# Mutating a minibinder against a Streptomyces polyketide cyclase

The target is a polyketide cyclase from Streptomyces.

Target sequence: MAHQLRAVELDFIATAPVRMVFAQEMSAPPKAVHRALAEDVPGWEEWFSAVTLARSTGDGSTREIHLRGGGRFQETILAAEAPEVYAYRVDVANAPGARAIAEEWRLTPAGPGTHVRWTFAVDGTAAFRVVARLGRAGLGRAFREAVRTLDRRLAAQGS

Starting binder: VSEIERFLFFFFDVFFDDDDDDDDDDDDDDDDARRERRARAFEFAYNLFKREEEEARRRRLLDAV

The predicted pose of the binder on its target:
């Protein structure tokens, strides 16, 4: 059952009651990584294994995301500042107890490659917040797998 | 299957236990312990959501009086 979430802004990334931060280095340069995140939105289906549909909507201002198991999300882009920042909030979700969700991808140079920092920020009912915390390790594994797959994908495309 | 159950099946498939399908060479003792921890965590999470659902229903019933 889908419901409306609170329309948070970028400051929620820093202030959310539950914040999970992951980081990993990639061989691809920051501009290529940012393009894959922000411009090649359908490509998310190819490298982020939980994503079954990703499409840009609203002339690039919003996204529609489906996840395995029937997760449905509509998102608004909060920042798309190449090559450093891509961030979005969730406006509509079918996640029970969710009240606010935002994510931020921050990219900095690591030699010729990229240091990627992903922040997952949420608020919700007590049950939602507890369950979100239980998922930290798995979310970290999903992130690392996704980033490795993206790096291989970008190497194949731009080599 | 309730909305809570669907959410938790997805959550635990993707974020809690993502490797079971492809790995036949796991240590058997570790697999059993991992499966038991997952089942306990799922039940714990399910009960948390069910308590919130029950509290919300009770609050609506009290407001209706």
């Amino acid at each position: 059952m889908a419901h409306q979430l609170r329309a948070v802004e970028l400051d929620f990334i820093a202030t959310a009651p539950v914040r999970m931060v992951f980081a990993q280095e990639m061989s691809a340069p920051p501009k290529a990584v940012h393009r894959a995140l922000a411009e090649d939105v359908p490509g998310w289906e190819e490298w982020f294994s939980a994503v079954t549909l990703a499409r840009s909507t609203g002339d690039g201002s919003t996204r529609e995301i489906h996840l395995r198991g029937g997760g449905r999300f509509q998102e608004t882009i909060l920042a798309a500042e190449a090559p450093e920042v891509y961030a979005y909030r969730v406006d509509v979700a079918n996640a029970p107890g969710a009240r606010a969700i935002a994510e931020e991808w921050r990219l900095t140079p690591a030699g010729p490659g990229t240091h990627v920092r992903w922040t997952f920020a949420v608020d919700g009912t007590a049950a939602f917040r507890v369950v979100a915390r239980l998922g930290r390790a798995g979310l970290g594994r999903a992130f690392r797998e996704a980033v490795r797959t993206l790096d291989r994908r970008l190497a194949a495309q731009g080599s | 299957v309730s909305e809570i159950e669907r959410f938790l099946f997805f959550f635990f498939d993707v974020f809690f236990d993502d490797d079971d399908d492809d790995d036949d060479d796991d240590d058997d003792d570790d697999d059993d312990a991992r499966r038991e921890r997952r089942a306990r965590a799922f039940e714990f999470a399910y009960n948390l959501f069910k308590r919130e659902e029950e509290e919300a229903r009770r609050r609506r019933l009290l407001d209706a009086v």

Nothing here was tested at the bench: the structures and all changes in binding are computed predictions.

Round 1. The binder mutations L8F, F15I and F49W together are predicted to bind far worse. In the starting design, Leu8 touches the target's Val131, Phe15 lies against its Gly138 and Leu139, and Phe49 nestles among its Pro96, Ala127, Phe128 and Val131. The variant cannot be placed reliably, so keeping these side chains hydrophobic is apparently not enough.

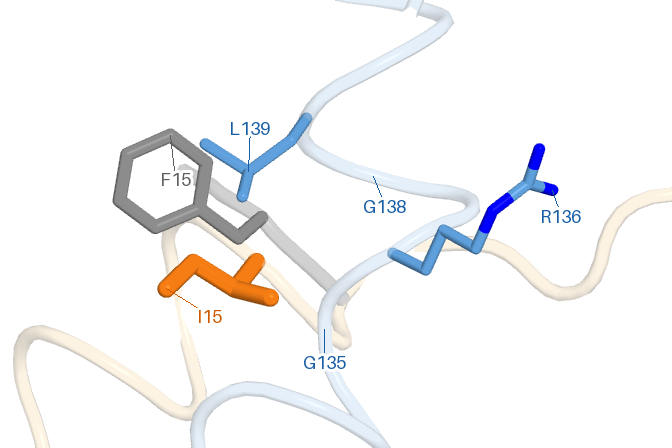
F15I near the target's Gly138 and Leu139, with the old side chain in gray, the new one in orange and target residues in blue. Dashes in these pictures mark polar contacts in a single prediction; the text goes by what most predictions agree on, which may be fewer bonds.

Round 2. The predicted effect of F7K, R34M and E52K is strongly negative. The binder's Phe7 normally covers the target's Ala95 and Pro96, while Glu52 hydrogen-bonds to its Thr125 and the backbone of Ala126 and Ala127. Arg34 has no steady contact. No dependable complex emerges, perhaps because lysine neither suits a nonpolar patch nor accepts hydrogen bonds.

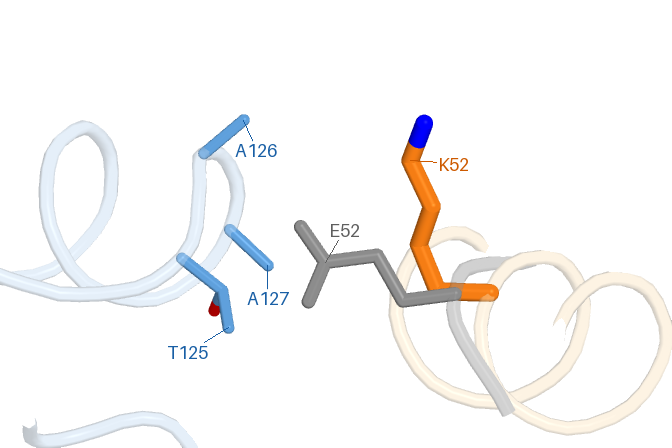
E52K, overlaid on the earlier pose, beside the target's Thr125, Ala126 and Ala127.

Round 3. E3Q, D13Y and A45I are expected to hurt badly, and leave the binder's position uncertain. Its Glu3 starts out hydrogen-bonded to the backbone of the target's Met1, Asp13 forms a salt bridge with Arg68, and Ala45 grazes Val131. Tyrosine cannot keep that salt bridge, but any of the three could be responsible.

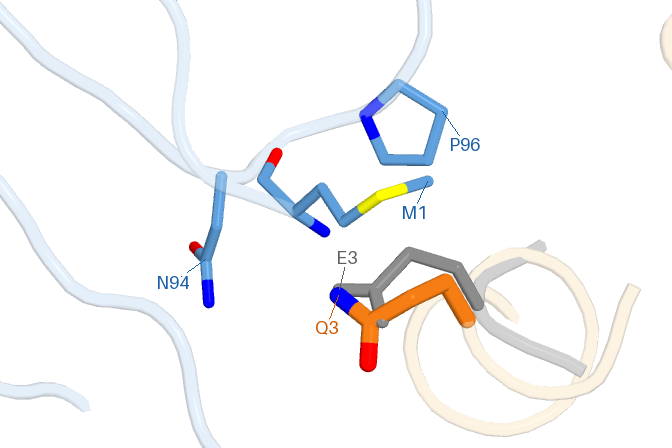
E3Q with the target's Met1, Asn94 and Pro96.

Round 4. S2D leaves predicted binding about the same. Neither side chain at this binder loop position steadily touches the target, although Phe15 picks up the target's Ala142. The starting sequence remains the working design.

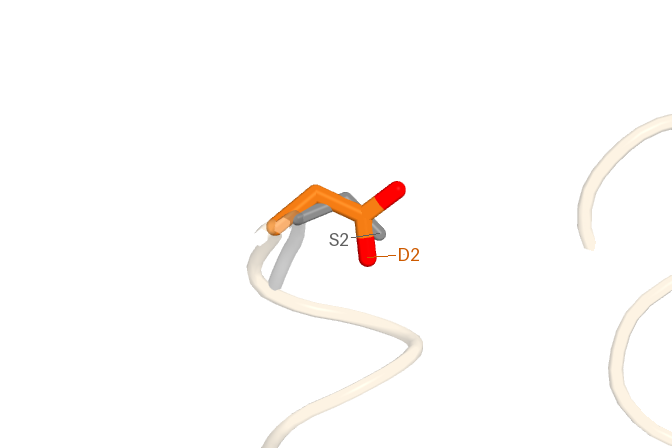
S2D, with no target residue close enough to draw.

Round 5. With L8Q, F15M and F16W, the design is a much poorer predicted binder. These mutations put a polar group where Leu8 meets the target's Val131, remove the ring beside its Leu139, and enlarge a residue that skims its Leu134. Without a trustworthy pose, the contacts cannot say which matters.

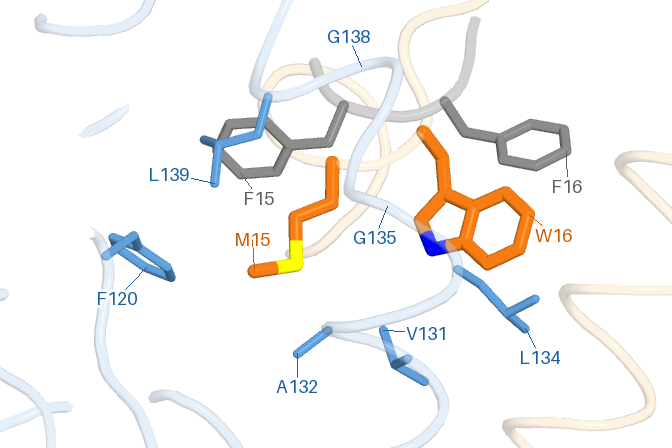
F15M and F16W near the target's Leu134, Gly135, Gly138 and Leu139.

Round 6. I4V, F7M and F16P are computed to be highly unfavorable, with no settled binding mode. The binder's Ile4 and Phe16 only brush the target's Pro96 and Leu134, respectively. Phe7 sits more firmly on Ala95 and Pro96, making it a suspect, though proline could also distort the binder's loop.

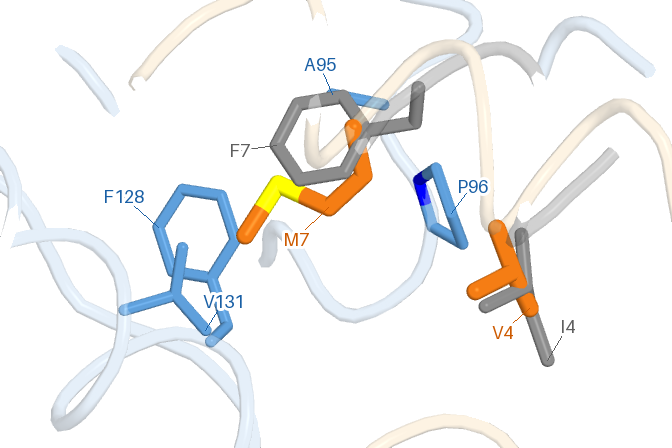
F7M and I4V by the target's Ala95, Pro96, Phe128 and Val131.

Round 7. F7Y, V14A and L48N are predicted to bind much worse. The binder's Leu48 ordinarily rests on the target's Ala127 and Val130, while Val14 lightly touches Ala50, Arg68 and Gly138. The new interface is unresolved, but a hydroxyl at position 7 and an amide at 48 could both be costly against nonpolar surface.

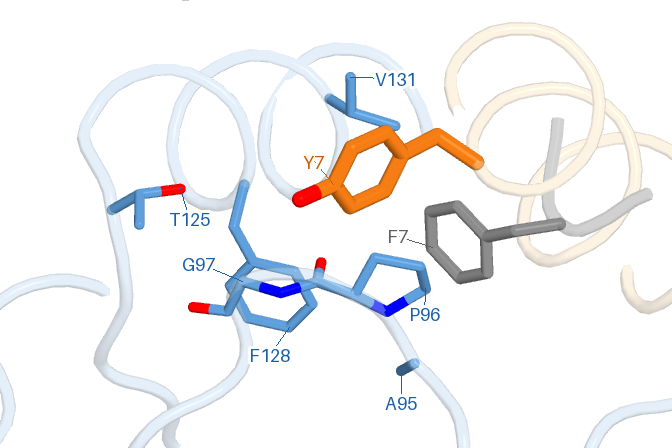
F7Y among the target's Ala95, Pro96, Phe128 and Val131.

Round 8. D13E makes essentially no predicted difference. The longer acid keeps the salt bridge to the target's Arg68, which probably explains the tolerance. The binder's Phe10 trades Arg68 for Gly71 and Phe73, and Val14 settles against Arg68. The mutation is not kept.

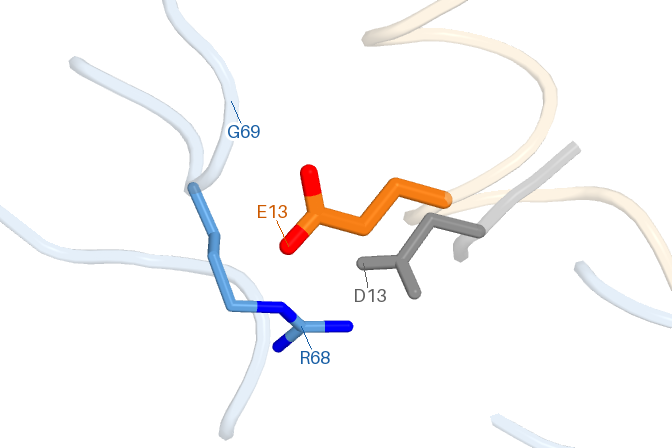
D13E beside the target's Arg68 and Gly69.

Round 9. F7L alone is expected to hurt severely. The binder no longer finds a reliable pose, and this time the cause is isolated. Leucine is hydrophobic too, so the target's Ala95 and Pro96 seem to need phenylalanine's particular shape, a flat ring well suited to lying against proline.

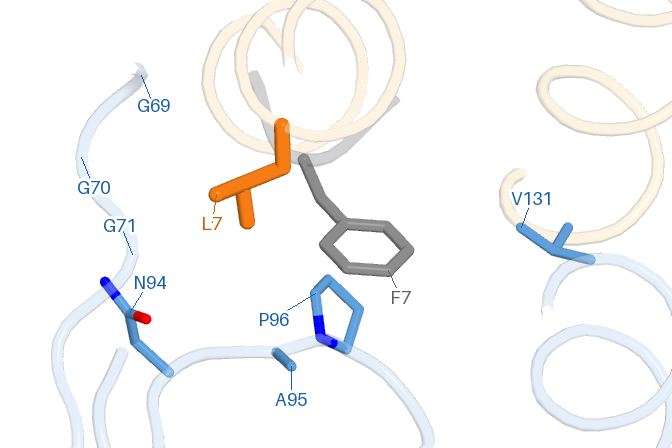
F7L near the target's Asn94, Ala95 and Pro96.

Round 10. E3S, F49M and E52Y make a poorer predicted binder. Ser3 preserves the hydrogen bond to the target's Met1. The binder's Met49 keeps Pro96 and Val131 but loses Ala127 and Phe128, while Tyr52 leans on Thr125 and Ala127 without glutamate's hydrogen bonds. Either loss could explain the decline. The binder's Phe10 also slides from Leu67 and Arg68 toward Gly70, Gly71 and Phe73.

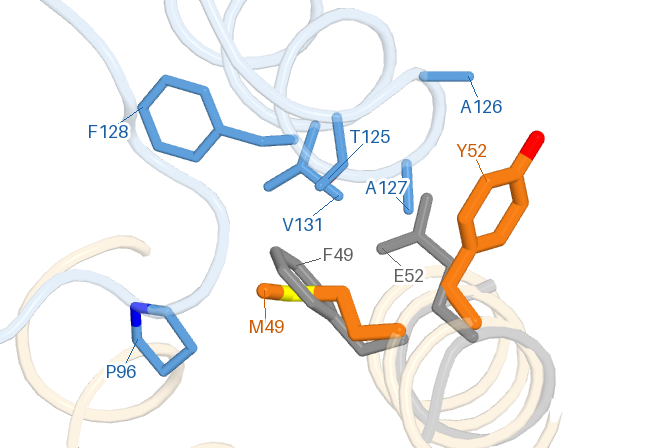
F49M and E52Y with the target's Pro96, Thr125, Ala127, Phe128 and Val131.

Round 11. For F49S, the predicted effect is sharply negative, and no convincing complex forms. Small, polar serine presumably cannot fill the space among the target's Pro96, Ala127, Phe128 and Val131. As a lone mutation, it shows how much the modelled interface depends on the binder's Phe49.

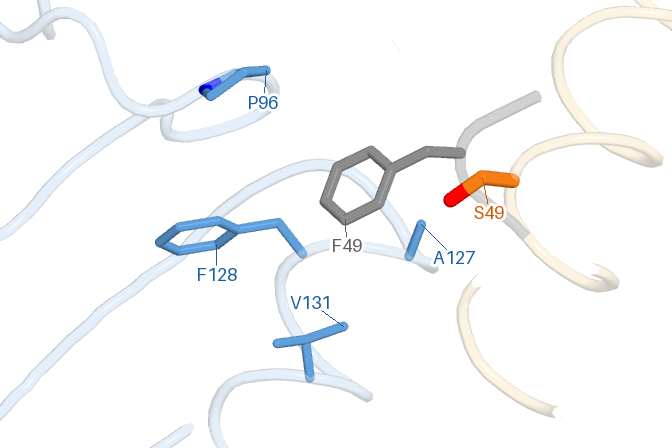
F49S facing the target's Pro96, Ala127, Phe128 and Val131.

Round 12. E3K, L48Q and F49H are computed to be very unfavorable. They reverse the binder's charge near the target's Met1 and bring polar groups to the hydrophobic surface around its Ala127, Val130 and Val131. The placement is unreliable and the blame shared, though the result fits a need for nonpolar side chains here.

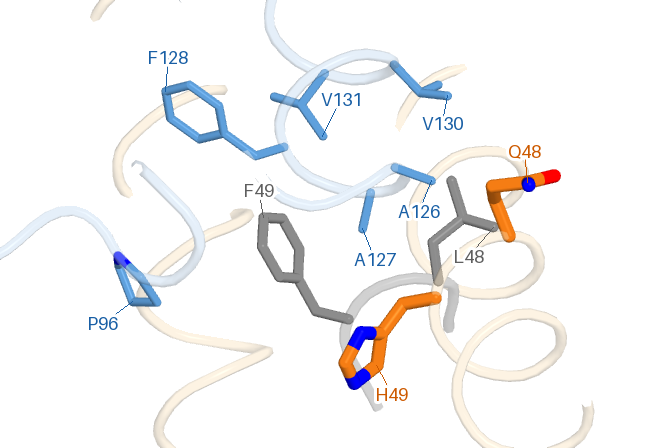
F49H and L48Q near the target's Pro96, Ala127, Val130 and Val131.

Round 13. F10L, V14F and F49L are predicted to bind far worse. The binder's Leu10 retains the target's Gly69 but gives up Leu67 and Arg68. Phe14 reaches Ala50 and Ala142, while Leu49 holds Ala127 and Val131 but loses Pro96 and Phe128. Thinner coverage at position 49 is a plausible cause, though it is not isolated.

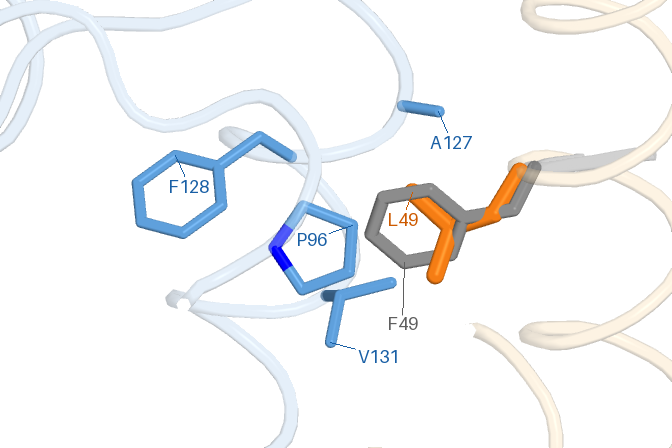
F49L with the target's Pro96, Ala127, Phe128 and Val131.

Round 14. F7I, F10D and F15Q are expected to hurt greatly. They strip the binder's first helix of rings that meet the target at Pro96, Leu67 and Leu139, and the pose becomes indeterminate. Given round 9, losing Phe7 might be enough by itself.

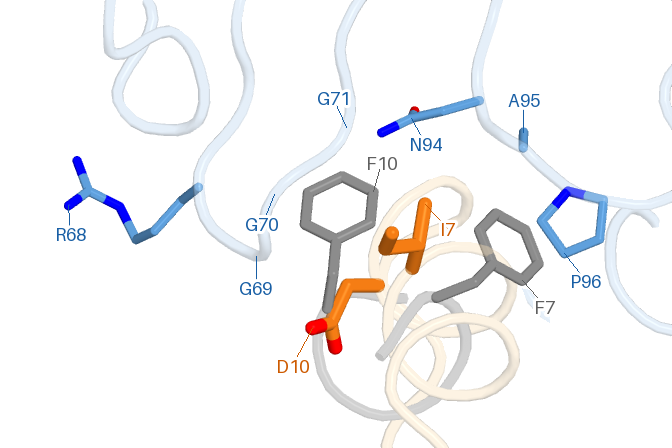
F7I and F10D near the target's Arg68, Gly69, Ala95 and Pro96.

Round 15. F10G is predicted to bind better. Where Phe10 pressed against the target's Leu67, Arg68 and Gly69, glycine just skims the last two. Elsewhere on the binder, Phe7 gains the target's Val131, Val14 gains Arg68 and Phe15 gains Leu67. Glycine usually destabilizes helices, but removing the ring may let this one sit more snugly. The earlier leucine and aspartate here came with other damaging candidates, so they do not contradict that reading. This variant becomes the working design.

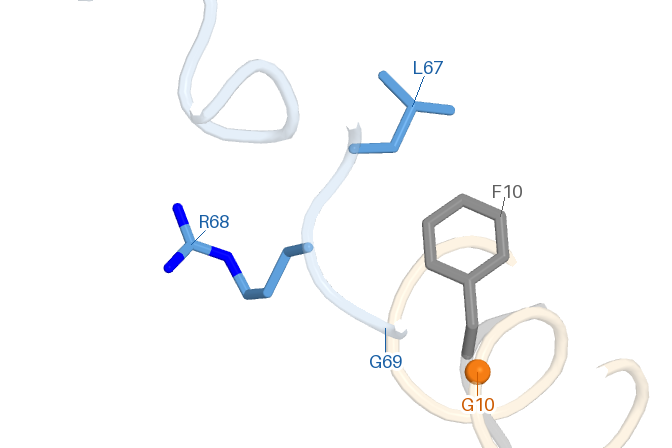
F10G beside the target's Leu67, Arg68 and Gly69.

Round 16. Added to the working design, F15W, D18P and A45V are expected to help. The binder's Trp15 keeps the target's Leu139 and the backbone hydrogen bond with Gly138, and exchanges Leu67 for Ala50 and Ala142. Val45 fits against Val130 and Val131, where alanine hardly reached. Position 18 has no steady contact before or after. The binder's Phe11 and Phe16 gain Leu134, while Leu8 loses Val131 and Phe49 loses Phe128. Fuller hydrophobic packing is a likely explanation, though no single mutation can take the credit. All three are carried forward.

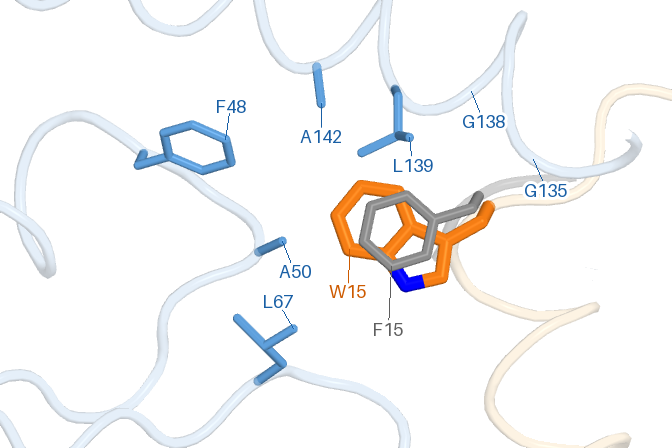
F15W among the target's Ala50, Leu67, Gly138, Leu139 and Ala142.

Round 17. The predicted effect of E43D is neutral. Neither acid at this position on the binder's second helix makes a lasting target contact, so the working design keeps Glu43.

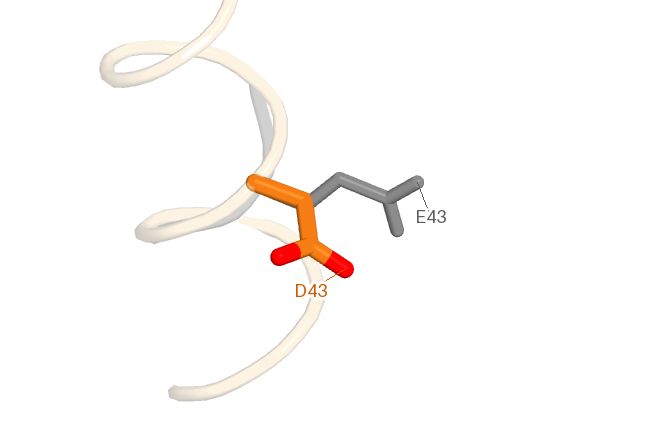
E43D, with no target residue near enough to show.

The best design comes from round 16 and carries F10G, F15W, D18P and A45V. It is a far better predicted binder than the start, with a confidently modelled interface.

Final binder: VSEIERFLFGFFDVWFDPDDDDDDDDDDDDDDARRERRARAFEFVYNLFKREEEEARRRRLLDAV

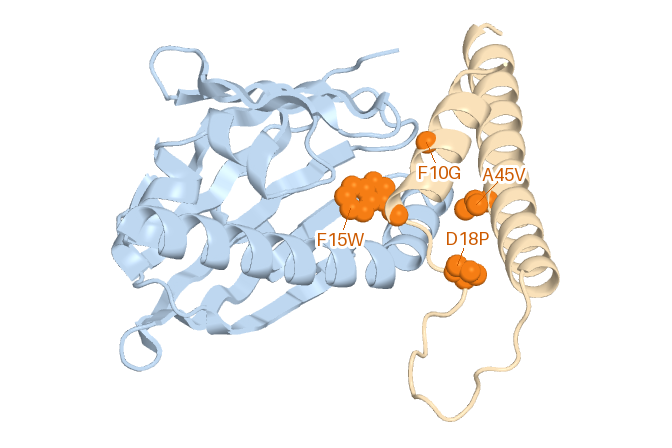
The final complex, with the target in pale blue, the binder in pale orange and side chains that differ from the start as orange spheres.

The predictions favor a hydrophobic face laid along the target's helical surface from Ala127 to Ala142 and onto its loop at Pro96. The binder's Phe7 and Phe49 have the clearest support: both meet Pro96 and Val131, and every variant replacing either is a poorer predicted binder. The binder's Phe11, Phe16, Phe44, Val45 and Leu48 extend the nonpolar coverage. Tryptophan at 15 and valine at 45 are favored as part of a set with Pro18, while position 10, facing the target's Arg68 and Gly69, does best with glycine among the residues tried.

Around that core, the modelled interface uses the binder's Glu52 to hydrogen-bond with the target's Thr125 and nearby backbone, Glu3 to reach Met1, and Asp17 to pair with Arg141, though none was tested alone. The predictions argue against replacing the rings at 7 and 49, even with other hydrophobic residues, against restoring the ring at 10 and, more tentatively, against polar side chains facing the target's Ala127, Val130 and Val131.